# Editing a minibinder against free methionine-R-sulfoxide reductase

The target is free methionine-R-sulfoxide reductase from the Terrabacteria group.

Target sequence: MNYVFLLESAKSLLQDSPNNLSLLSNASAFIKDNFDNLNWVGFYLFDGTKLTLGPFQGKVACEIIHPGRGVCGTAYVTKETQVIPDVHAIDNHIACDAASMSETVIPIMNHGEVWGVFDLDAPITNRFDEEFVDFLQKYVEILTKYIDFNKSLI

Starting binder: QEATAEEEKLLEMMIELREMIEEKEESEDAESAETKKEIRELKRQLKSVALTLLIEMRRSAEREAERRRRQQ

Backbone model:
Amino acid sequence: MNYVFLLESAKSLLQDSPNNLSLLSNASAFIKDNFDNLNWVGFYLFDGTKLTLGPFQGKVACEIIHPGRGVCGTAYVTKETQVIPDVHAIDNHIACDAASMSETVIPIMNHGEVWGVFDLDAPITNRFDEEFVDFLQKYVEILTKYIDFNKSLI
Amino acid sequence: QEATAEEEKLLEMMIELREMIEEKEESEDAESAETKKEIRELKRQLKSVALTLLIEMRRSAEREAERRRRQQ
């Protein structure tokens, strides 16, 4: 997989979206379409007290994630990318999908605060190596250029 | 995985379209109705080329997977 071409495609495809709902919906689909061994790709948005389910690709998911709970809740409170090689080796995992074996969560930052998180789950362990995580962080950087931070989804 | 000549050509087209958009957005006429219309058209073209590149990349991946199955 050529990460450079994917980042350039993302910049071109995702620019000029009509709202955050469209942007994040296609952002989830773009990753799900281009990478194997992902069973969930999506977003949670911070509503002022908790993370709530945003656009995604995959099976039915948890609708609410509280700060500090699970991998997404940890990404929120630490403001740092989380990379979990094996979700069954940690105590603080929320099992919304039993097929998930590894997970990465990348916080979406606005002026030093978490606006939301980008969450990916894989049905195999160690799916998120350093090169893939680096790509995903650059992808989120692209998204921050197109997100309207004055809005939620619409 | 190696990019095909078509994929590289499409990437070059995307880069050129982005540069054209930037030039028009930075021009003295950027706020005129005509320039705004041109920018909108270029942005639509850019999305179309990006979609075409995605399709070509998927076709390339499918051809590679098919070739591997036949070699088994």

All structures and effects described here are a model's predictions and have not been verified by experiment.

1. The first trial, A50Q/L54W, changed the binder's second helix, where A50 lay against target S12 and L13, and L54 against target F30. Predicted binding was far weaker, and the starting sequence remained the working design. The model could not place the variant reliably. Both new side chains are larger, so either may have crowded a close fit.

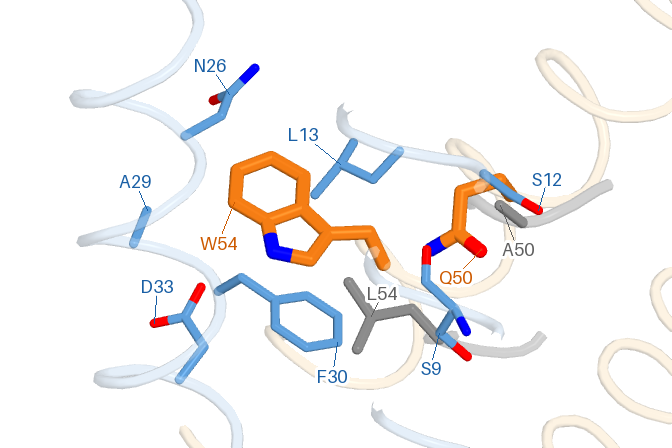
A50Q/L54W near target S12, L13 and F30, with old side chains in gray, new ones in orange and target residues in blue. Only one of the repeated predictions is pictured each time, with dashes for its possible hydrogen bonds; a bond that most other predictions lack is treated as absent in the text.

2. Q1F/L46M replaced Q1, a loop residue with no lasting target contact, and L46, which touched target S12 and Q15 from the second helix. Predicted affinity was about the same, and neither edit was kept. F1 reached target M1 and F5 without evident benefit, while the flexible M46 made the same contacts as leucine.

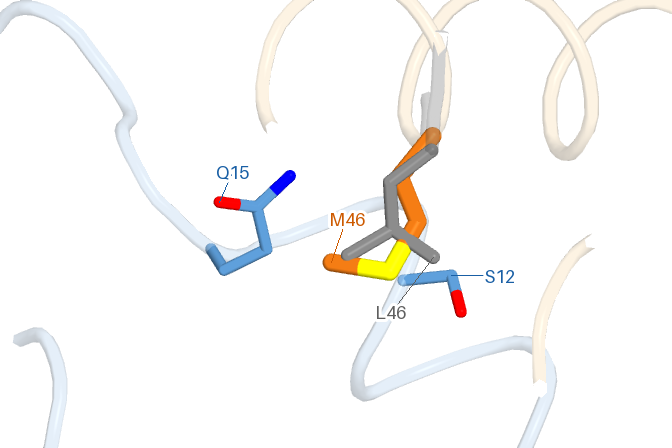
L46M beside target S12 and Q15.

3. Next came R18A/K47S. R18, on the first helix, formed a salt bridge with target E8 and a hydrogen bond to target S12. K47, on the second, hydrogen-bonded to the backbone of target L13 and Q15 and touched D16. The pair scored below the working design and was dropped. Its placement was uncertain, but such short, uncharged side chains would probably struggle to make the old polar contacts.

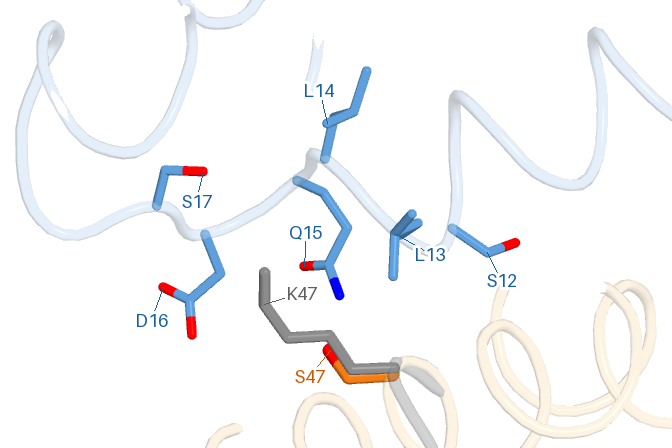
K47S, laid onto the earlier design's pose, near target L13, Q15 and D16.

4. Q1K/E8K put lysines at two binder positions that had no consistent contact with the target. Predicted binding hardly moved, so the working design stood. Neither lysine engaged the target, and binder M14 lost touch with target S9. Extra positive charge seemed to do little without a partner.

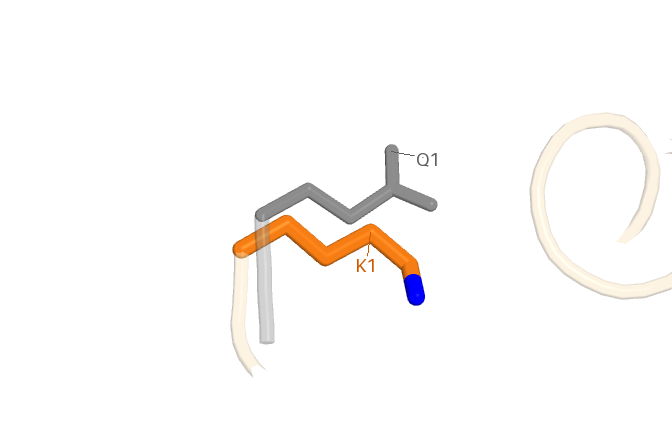
Q1K, with the old binder laid onto the new pose and no target residue near enough to draw.

5. A3P/L11F changed A3, in the opening loop and clear of the target, and L11, which rested on target F5 from the first helix. Predicted affinity increased greatly, and this became the working design. P3 now met target F5, and F11 spread across target V4, F5 and E8. Elsewhere, binder I15 reached target E8, and binder K43 traded its hydrogen bond to the target Q15 backbone for a salt bridge with D16. Binder R18 lost its hydrogen bond to target S12 and came close to the positive K11. Fuller nonpolar cover of target F5 plausibly drove the gain, though neither edit was tried alone.

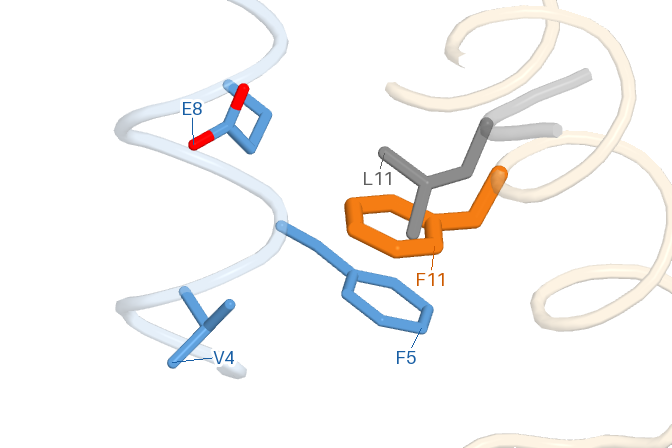
L11F beside target V4, F5 and E8.

6. K43T/L46F altered the lysine paired with target D16 and the leucine touching target S12. The combination was predicted to weaken binding sharply and was discarded. No dependable pose emerged. Threonine cannot form a salt bridge, and a rigid ring may fit poorly where methionine had been tolerated, so either edit could be responsible.

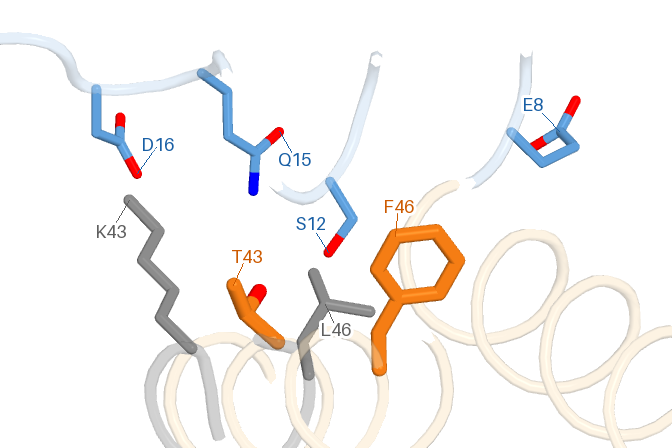
K43T/L46F near target E8, S12, Q15 and D16.

7. R18Y replaced the arginine that paired with target E8 while brushing the like-charged target K11. It scored far below the working design and was not kept. Y18 found no stable contact, and other interactions shifted: binder P3 left target F5, and binder K43 lost its salt bridge to target D16. Pairing with target E8 apparently mattered more than any repulsion from K11, consistent with trial 3.

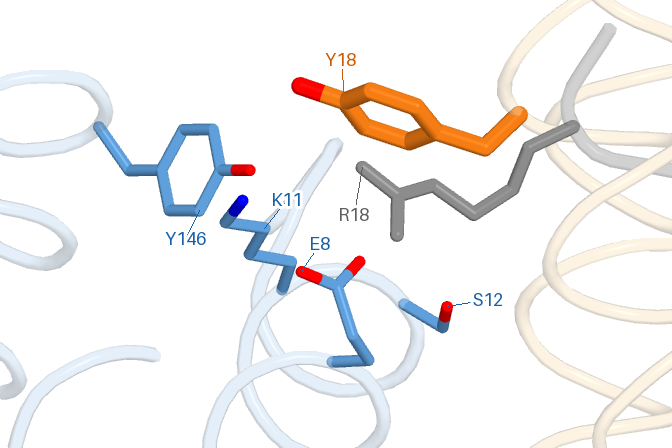
R18Y near target E8, K11 and S12.

8. I15R put an arginine on the first helix where isoleucine had leaned on target E8. Predicted affinity decreased, so I15 stayed. Despite its opposite charge, R15 formed no lasting contact with that glutamate, and binder M14 slipped off target S12. A compact nonpolar side chain seemed more useful here, perhaps because binder R18 already supplied the charge.

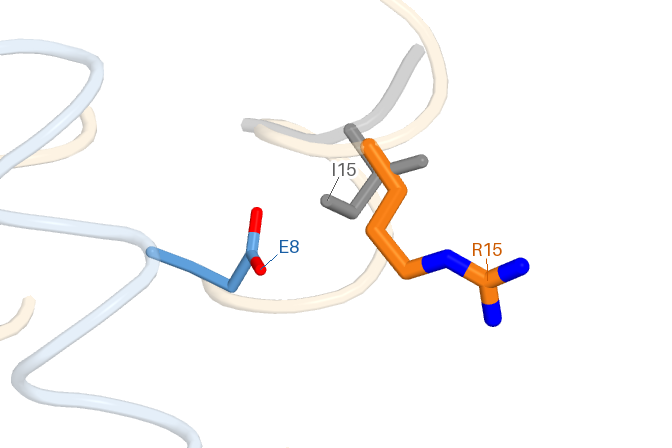
I15R near target E8.

9. L46H/M57I changed the leucine at target S12 and a second-helix methionine that spanned target M1, N2, F5 and L6. Predicted binding was weaker, and the pair was set aside. H46 formed hydrogen bonds with target E8 and S12, but I57 reached only target F5. The shorter, branched isoleucine may have given up more than those bonds returned, although histidine could have carried its own cost.

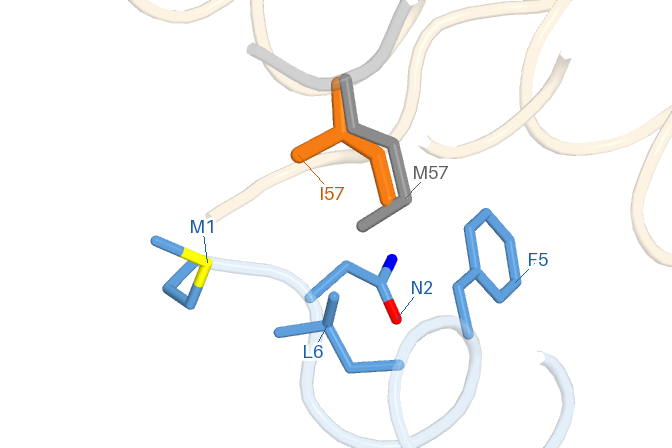
M57I near target M1, N2, F5 and L6.

10. P3L/K47L placed leucines where P3 touched target F5 and K47 touched target L13. These edits were expected to hurt badly and went no further. The variant's position on the target was unresolved, leaving no contacts to explain the loss. Proline's rigidity or lysine's charge may have been missed.

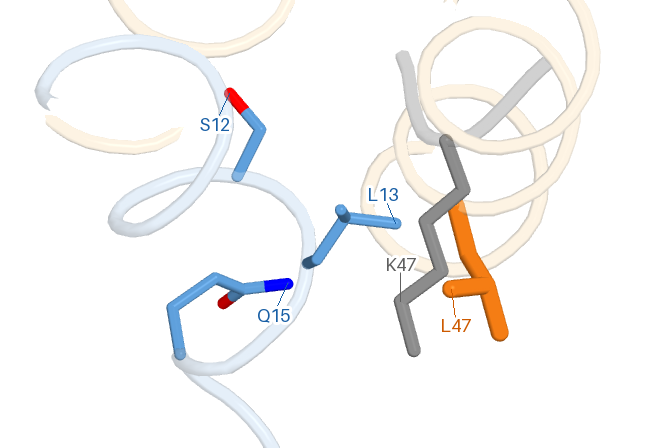
K47L near target S12, L13 and Q15.

11. In M14H/L46H, histidines replaced M14, which stretched from the first helix over target E8, S9 and S12, and L46, also at target S12. Predicted affinity fell steeply, leaving the working design unchanged. The model found no convincing arrangement. Two polar rings might be hard to fit around the same serine, but neither edit was isolated.

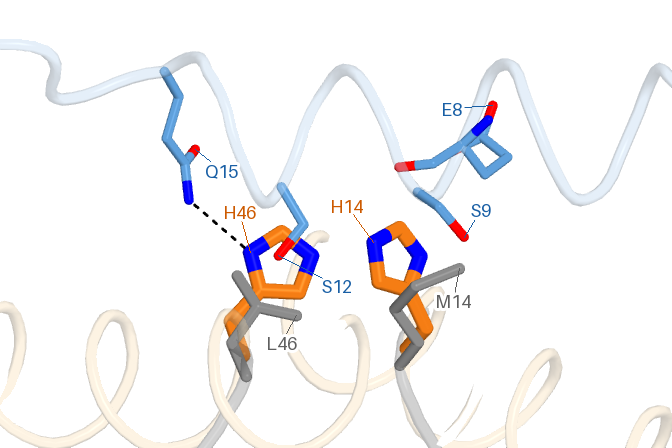
M14H/L46H near target E8, S9, S12 and Q15.

12. A50E swapped the alanine facing target L13 for glutamate. This edit alone was predicted to weaken binding greatly, so A50 was retained. The complex could not be modelled with confidence. Together with the glutamine in trial 1, this suggested that a long polar side chain suits this close, nonpolar contact poorly.

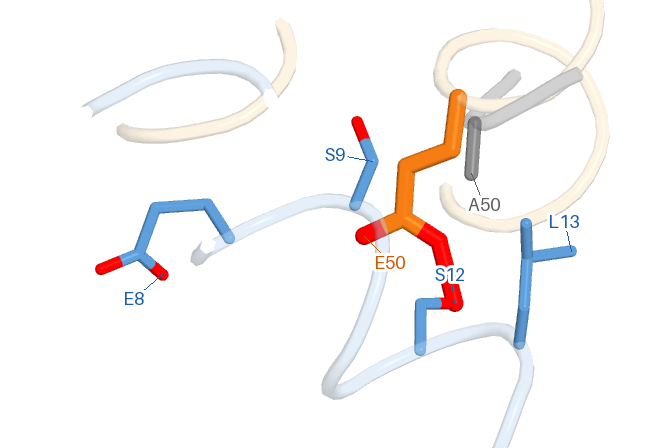
A50E near target S9, S12 and L13.

13. K43R exchanged the lysine paired with target D16 for another positive residue. It scored level with the working design and was not adopted. R43 still touched target D16, though without the salt bridge, and hydrogen-bonded to target Q15. One polar interaction appeared to compensate for the other.

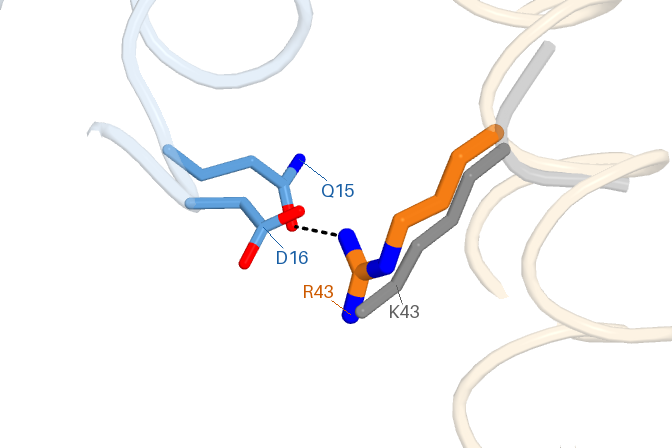
K43R beside target Q15 and D16.

14. E8L changed the binder's own E8, which only grazed target F5 from the first helix. Predicted binding was essentially unchanged, and the glutamate stayed. Leucine made similarly faint contact, so the position was probably too peripheral for a nonpolar side chain to pay off.

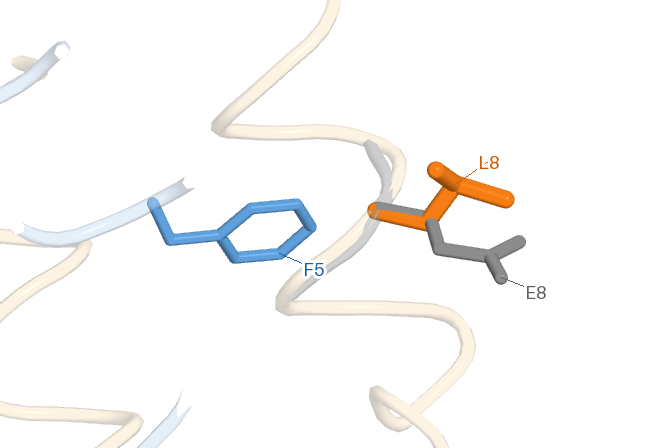
Binder edit E8L near target F5.

15. R58K edited the second helix, where R58 formed a salt bridge with target D33 and a hydrogen bond to target N34. Predicted binding was stronger, and K58 joined the working design. Lysine kept the salt bridge and lay against both target residues, without the hydrogen bond to N34. Binder R18 also gained a hydrogen bond to the backbone of target E8. The slimmer side chain may have fitted better while preserving the charge.

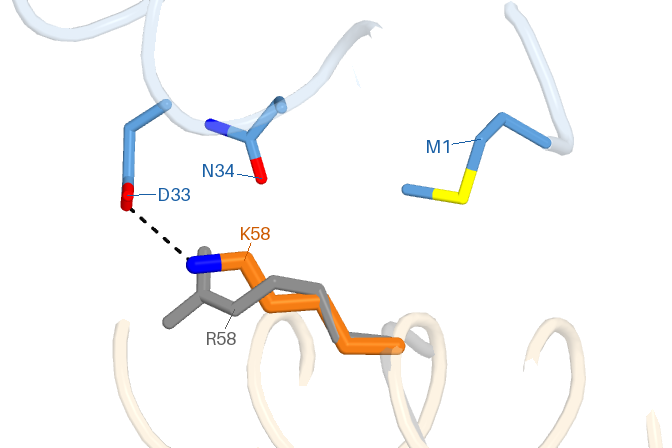
R58K near target M1, D33 and N34.

16. P3V/K47F revisited the proline on target F5 and the lysine on target L13. The variant scored below the working design and was dropped. Each new residue kept its predecessor's partner, but binder M57 lost target M1 and N2. That loss echoed trial 9 and may have contributed, though it could not be traced to either edit.

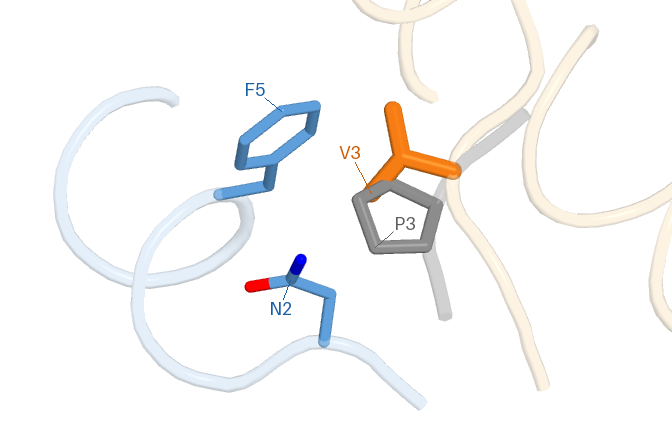
P3V near target N2 and F5.

17. E25R/K47R introduced arginines at E25, a first-helix residue without a regular target partner, and K47, which touched target L13. Predicted affinity increased, and both edits were carried forward. R25 formed a salt bridge with target D16, whereas R47 only skimmed target L13. Binder R18 also settled against target S12. Turning a negative charge into a partner for the aspartate is the likelier explanation, but the edits were only tested together.

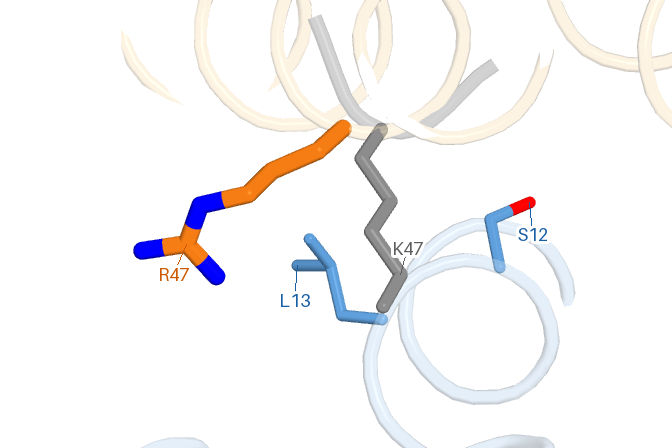
K47R near target S12 and L13.

The best design overall came from trial 17. It carried A3P/L11F/E25R/K47R/R58K, had a confidently modelled interface and was predicted to bind far more strongly than the start.

Final binder: QEPTAEEEKLFEMMIELREMIEEKRESEDAESAETKKEIRELKRQLRSVALTLLIEMKRSAEREAERRRRQQ

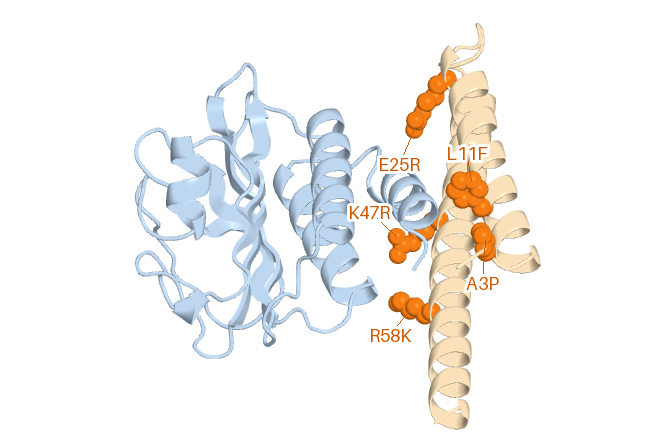
The final complex, with the target in pale blue, the binder in pale orange and side chains that differ from the start as orange spheres.

For this target, the predictions favor broad nonpolar cover of its N-terminal helix. Binder P3, F11, L53 and M57 surrounded target F5, with the long methionine also reaching target M1, N2 and L6. Binder M14, I15 and L46 covered target E8, S9 and S12 between them, and L54 met target S9 and F30. At target L13, beside binder L51, a small A50 was preferred.

Around that core, the predictions favor positive side chains that reach a specific acid: binder R18 for target E8, R25 and K43 for target D16, and K58 for target D33. Binder position 47 did best as lysine or arginine, though it was only changed in pairs.

They argue against long polar residues at binder position 50, arginine at 15 and removing the charge at 18. Rings at 14 or 46, tryptophan at 54, isoleucine at 57 and replacements for P3 also look risky, on the weaker evidence of paired edits. Changes at binder positions 1 and 8 are expected to offer little.